Amino acid swaps in a minibinder against an Agaricales serine protease inhibitor

The target was a serine protease inhibitor from Agaricales.

Target sequence: MSLESGPYTIRNGGRAIGRAQREDRSLRPKGVFVLPPDVEPPVFDIEKLDSGNYTIKAKGAPTTQINNLVFALLIEEERAEKWQIVHIPQHGRHKYIIQANDQVNGWVAPEDPEQQILSRPLIIFPSEPPQYPPNEIFEIIPVYN

Starting binder sequence: NENRRNYTEADALELVDRLNAALRESGHKEAEFKLMKGPKGVFIVIGPESREAGLAAWREVMK

All structures and binding effects described here were computed, not measured.

The first mutant carried p.Asn6Val, at a binder loop residue that hydrogen-bonded to the backbone of target Gln65, Asn67 and Asn68. In the calculations, the swap was predicted to weaken binding greatly. No reliable complex emerged, possibly because valine's side chain cannot form those bonds.

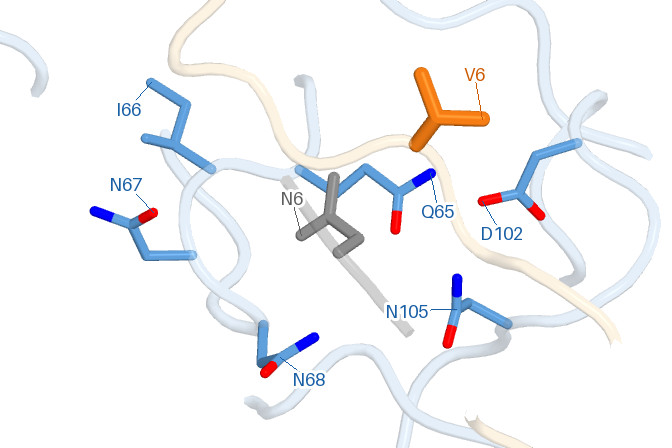
Swap p.Asn6Val near target Gln65, Asn67 and Asn68, with the old side chain gray, the new one orange and target residues blue. Dashes in these pictures mark polar contacts in a single prediction; the text counts only contacts that most of the models share.

In p.Arg5Tyr + p.Val42Lys, the loop arginine had grazed target Asn67, and the second-strand valine had rested against target Gln103. With both swaps, the design ended up a much weaker predicted binder. Its placement was uncertain, leaving neither swap identifiable as the cause.

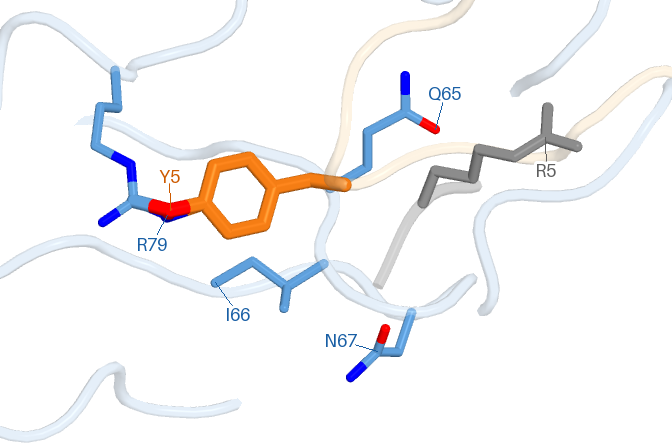
Swap p.Arg5Tyr near target Gln65, Ile66 and Asn67.

Swap p.Trp58Phe replaced a second-helix tryptophan lying against target Ile123. Its predicted standing was far below the incumbent, still the starting design. No dependable pose was found; phenylalanine may have surrendered surface area while offering nothing to nearby polar groups.

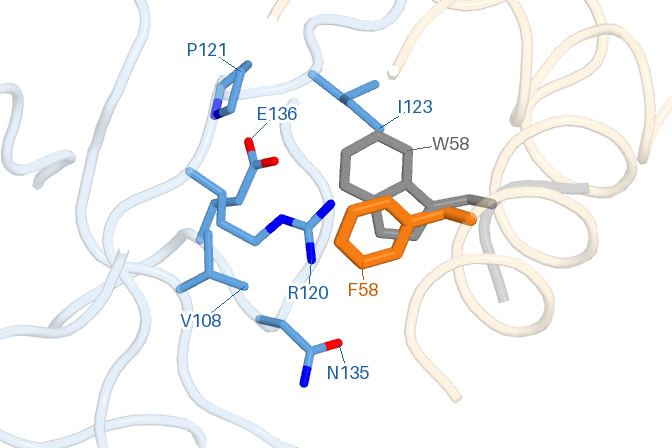
Swap p.Trp58Phe near target Arg120, Ile123 and Asn135.

Swap p.Trp58Asp changed the same neighbor of target Ile123. Per the model, it probably enhanced recognition, and this mutant became the incumbent. Asp58 still touched Ile123 and added a salt bridge to target Arg120 and a hydrogen bond to target Asn135, suggesting that the site preferred negative charge to aromatic bulk. The binder shifted, bringing its Leu55 against target Pro133 and Pro134 at the cost of several Asn6 contacts.

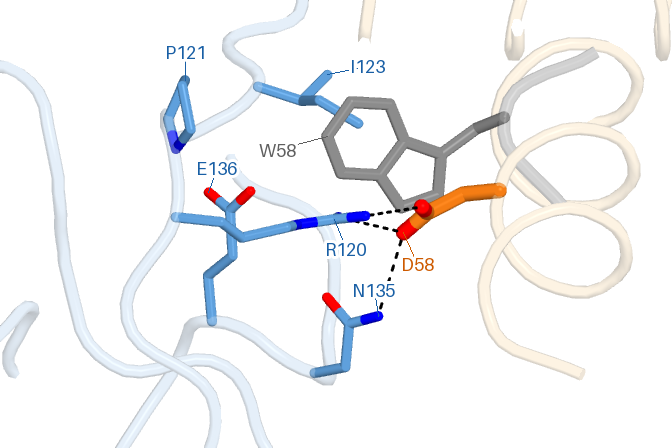
Swap p.Trp58Asp near target Arg120, Ile123 and Asn135.

Swap p.Asn3Arg altered a loop residue that brushed target Gln65, Ile66 and Arg79. Binding was predicted to remain essentially unchanged. The arginine found no lasting partner, so those light contacts probably mattered little.

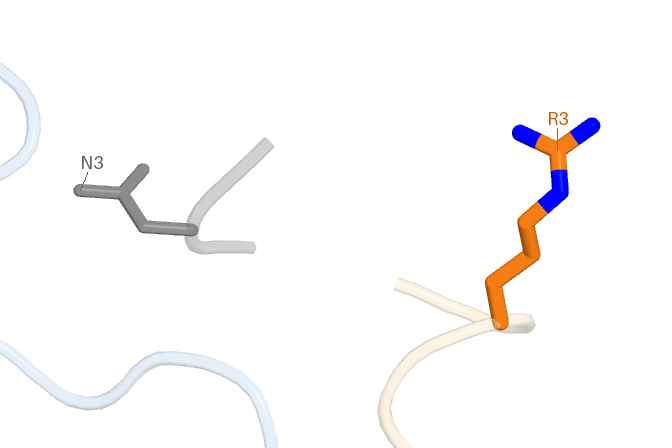
Swap p.Asn3Arg, with no target residue close enough to draw.

Swap p.Tyr7Met removed a loop tyrosine that, in the incumbent's pose, only skimmed target Asn105. The resulting binder was expected to bind much like the incumbent. Methionine made no persistent contact, suggesting that the ring was dispensable in this pose.

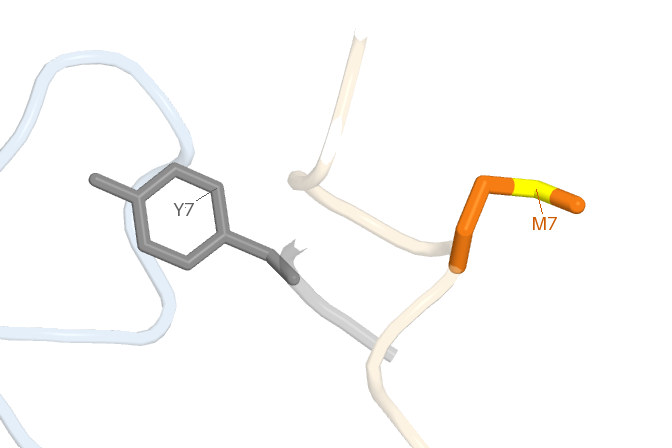
Swap p.Tyr7Met, with no target residue close enough to draw.

In p.Thr8Ala + p.Arg51Tyr, the loop threonine had lacked a steady partner, while the second-helix arginine had lain against target Phe125 and Gln131. The pair roughly matched the incumbent in predicted binding. Ala8 met target Val104, and Tyr51 kept the arginine's contacts and hydrogen-bonded to the backbone of target Tyr132. The contacts did not explain why these additions brought no gain.

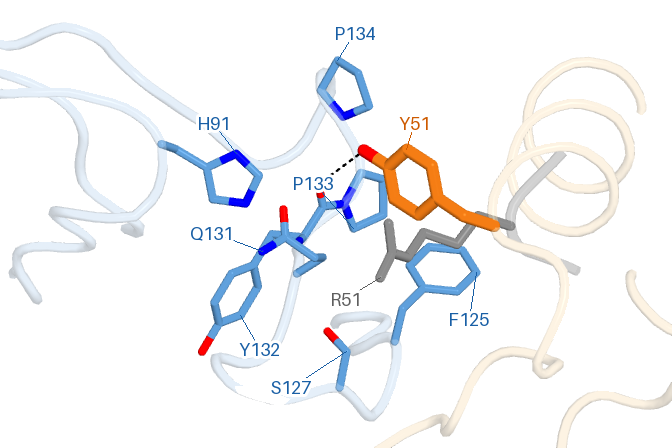
Swap p.Arg51Tyr near target Phe125, Gln131 and Tyr132.

Mutant p.Tyr7Trp + p.Leu55Met changed the tyrosine skimming target Asn105 and a second-helix leucine seated on target Phe125, Pro133 and Pro134. The model indicated probable impairment of recognition. Met55 retained those partners, and Trp7 hydrogen-bonded to target Asn68 and reached Arg120 and Pro121, but binder Leu15 lost Pro121. The larger ring may have displaced that leucine, although methionine's flexibility could also have been costly.

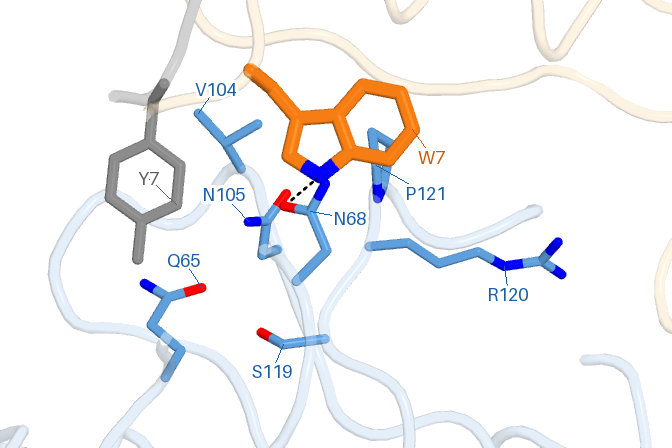
Swap p.Tyr7Trp near target Asn68, Asn105, Arg120 and Pro121.

Both swaps in p.Arg51His + p.Met62Phe fell in the second helix, where the arginine touched target Phe125 and Gln131 and the methionine touched target Val108, Pro110 and Leu118. The calculations predicted much weaker binding. His51 kept its partners, but Phe62 traded Val108 and Pro110 for target Arg120, and binder Leu55 lost target Pro134. A rigid ring may have unseated the helix, though neither swap was tested alone.

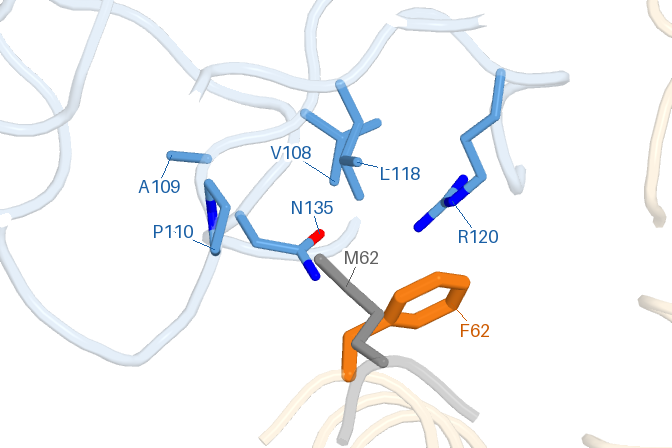
Swap p.Met62Phe near target Val108, Pro110, Leu118 and Arg120.

Swap p.Asn1Arg changed the binder's first residue, which had faint contact with target Arg79. The mutant came out about equal to the incumbent in predicted binding. Arg1 had no stable partner, as might be expected of a loose terminus.

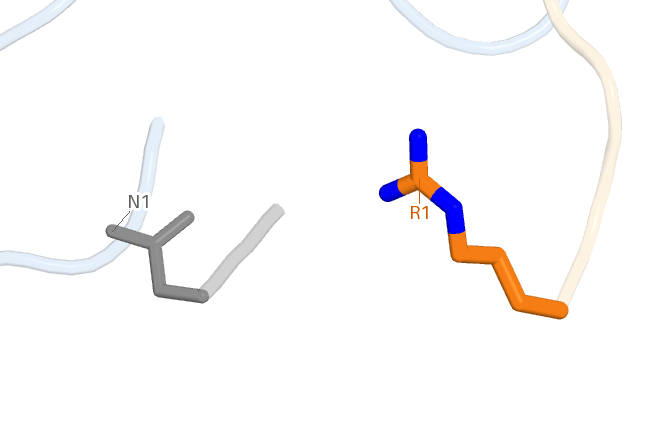
Swap p.Asn1Arg, with no target residue close enough to draw.

In p.Arg5Ser + p.Leu15Ile, the loop arginine had formed a salt bridge with target Asp102 in the incumbent, and the first-helix leucine had covered target Pro121. Predicted binding fell below the incumbent's. Ile15 still reached Pro121, whereas Ser5 merely grazed target Gln65. The lost charge pair was a plausible cause, as was isoleucine's poorer fit to a helix.

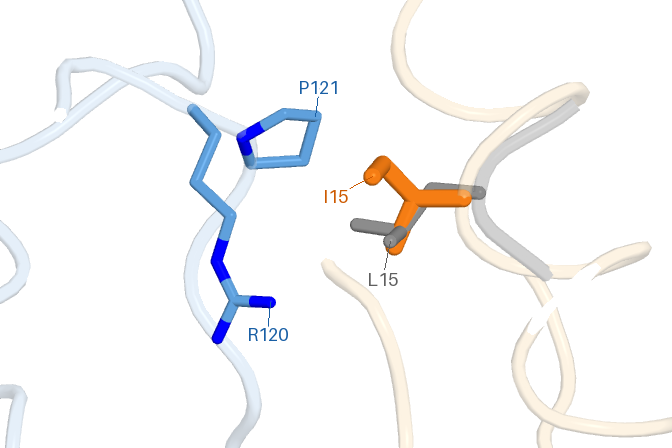
Swap p.Leu15Ile near target Arg120 and Pro121.

Mutant p.Phe33Trp + p.Arg51Asn replaced a loop phenylalanine against target Ile123 and the arginine against target Phe125 and Gln131. According to the model, recognition probably suffered. Trp33 kept Ile123, but the shorter Asn51 reached only Phe125. The binder moved, regaining Asn6 contacts but losing its Leu15 contact with target Pro121 and its Val45 backbone bond to target Leu122, losses that may have outweighed the gain.

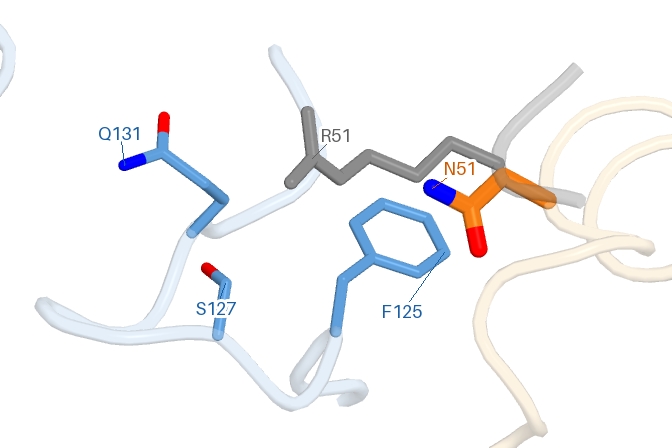
Swap p.Arg51Asn near target Phe125, Ser127 and Gln131.

Swap p.Tyr7Ala truncated the tyrosine at the fringe of target Asn105. No appreciable change in binding was predicted. Alanine made no steady contact, again suggesting that this pose needed little from the side chain.

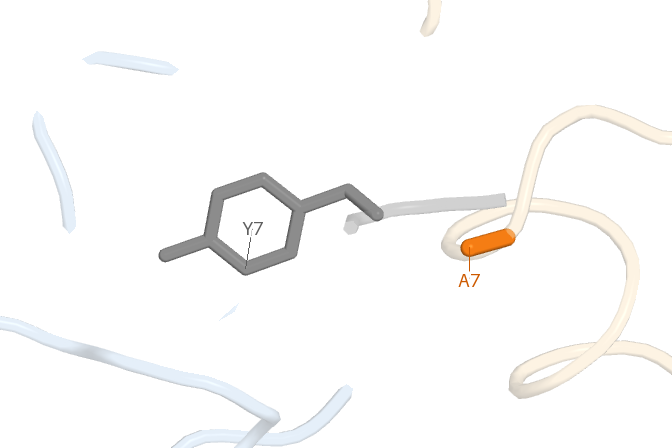
Swap p.Tyr7Ala, with no target residue close enough to draw.

In p.Asp11Glu + p.Phe43Arg, the first-helix aspartate had no regular partner, and the second-strand phenylalanine only brushed target Gln103 and Val104. Together the swaps gave a much stronger predicted binder, which became the incumbent. Arg43 hydrogen-bonded to target Gln99 and lay across target Leu122 and Ile124, a setting suited to a long aliphatic stem with a polar tip. The strand pairing shifted, so that binder Ile44 replaced Val45 in bonding to the backbone of those two residues, and binder Asn6 recovered its hydrogen bonds. Glu11 remained out of contact, making Arg43 the likelier contributor, although it was not isolated.

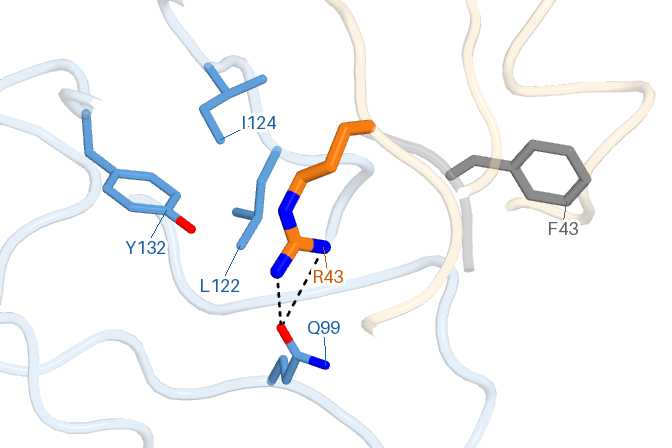
Swap p.Phe43Arg near target Gln99, Leu122, Ile124 and Tyr132.

Mutant p.Arg4Asn + p.Tyr7Phe changed two loop residues: the arginine now touched target Asn67, and the tyrosine lay against target Asn68, Arg120 and Pro121. Its predicted standing was level with the incumbent. Phe7 preserved these contacts and a backbone hydrogen bond to target Asn105, so the hydroxyl seemed unnecessary. Asn4 bonded to the backbone of target Gln65 and Asn67 without evident net benefit.

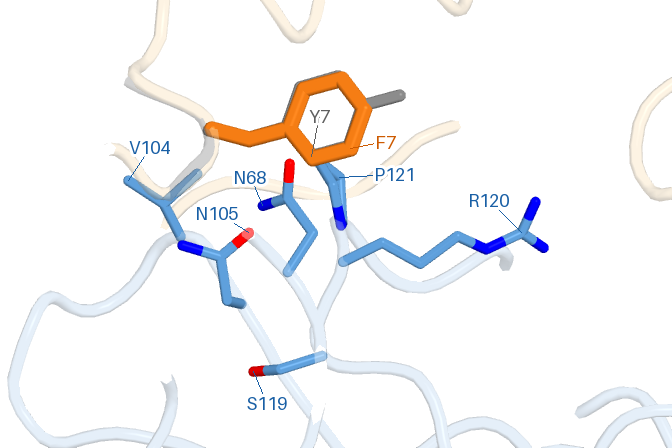
Swap p.Tyr7Phe near target Asn68, Asn105, Arg120 and Pro121.

Swap p.Asp58Arg reversed the charge of the helix residue engaging target Arg120, Ile123 and Asn135. Per the model, it probably impaired recognition. Arg58 kept Ile123 and formed a salt bridge with target Glu136, while binder Arg59 paired with target Glu111. These apparently could not make up for losing the Arg120 and Asn135 bonds and placing a positive charge near Arg120.

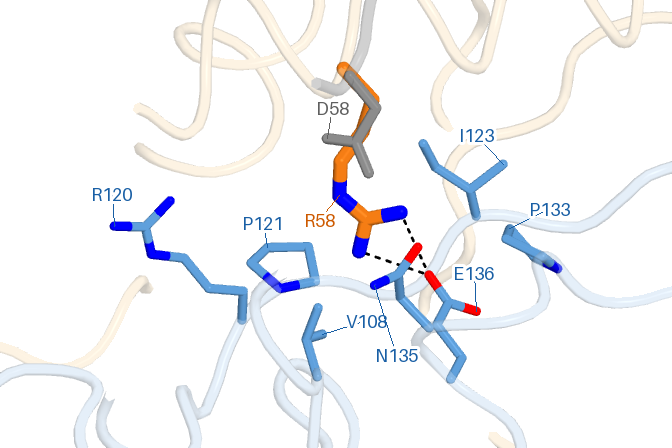
Swap p.Asp58Arg near target Arg120, Asn135 and Glu136.

Swap p.Ile44Met altered the strand residue that touched target Pro121 and Ile123 and paired through its backbone with target Leu122 and Ile124. It was predicted to weaken binding. Met44 lay instead against target Leu122, Ile124 and Tyr132, binder Val45 resumed backbone pairing, and binder Asn6 lost its hydrogen bonds. The branched isoleucine may have helped hold the strand in the more favorable alignment.

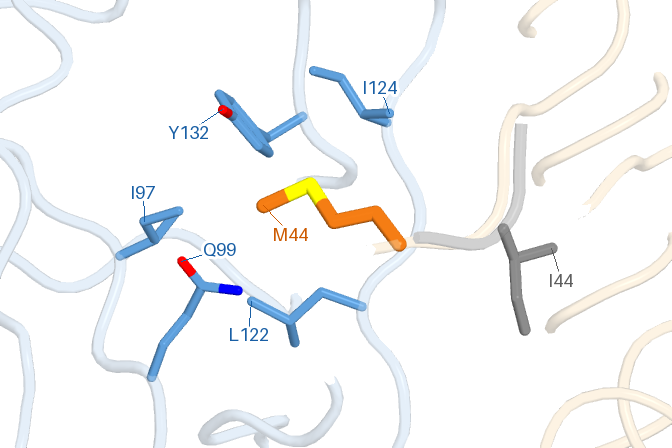
Swap p.Ile44Met near target Leu122, Ile124 and Tyr132.

The best design overall was p.Asp11Glu + p.Phe43Arg + p.Trp58Asp, with a confidently modelled interface and predicted binding far stronger than at the start.

Final binder sequence: NENRRNYTEAEALELVDRLNAALRESGHKEAEFKLMKGPKGVRIVIGPESREAGLAADREVMK

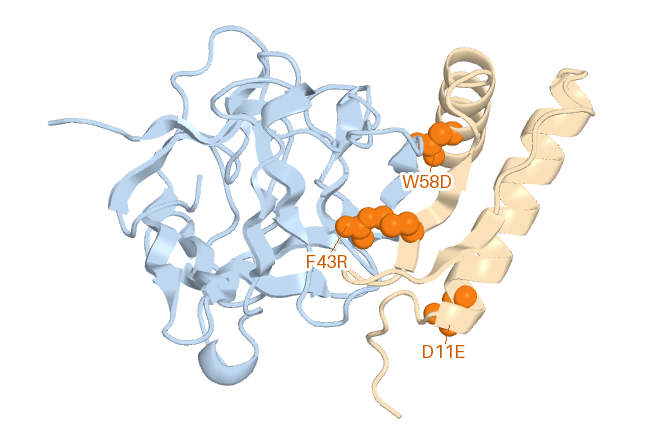
The final complex, with the target pale blue, the binder pale orange and side chains differing from the start as orange spheres.

Overall, the predictions favored a binder strand paired with target Leu122 and Ile124, with a branched hydrophobic residue at binder position 44 and, probably, a long, polar-tipped one at 43 reaching target Gln99. At binder position 58 they favored a short acid facing target Arg120 and Asn135 over an aromatic or basic residue. They also favored asparagine over valine at binder position 6, where it bonded to the target backbone around Asn67.

The favored design kept binder Leu15 on target Pro121, Arg51 and Leu55 on target Phe125, and Met62 on target Leu118. Combinations that altered these residues generally fared worse, as did those replacing binder Arg5, although the evidence came only from paired swaps and tyrosine at 51 was tolerated. Binder positions 1, 3 and, for the most part, 7 were permissive. The predictions argued against disturbing the final strand alignment or trading established contacts for new ones, since added contacts alone did not ensure a gain.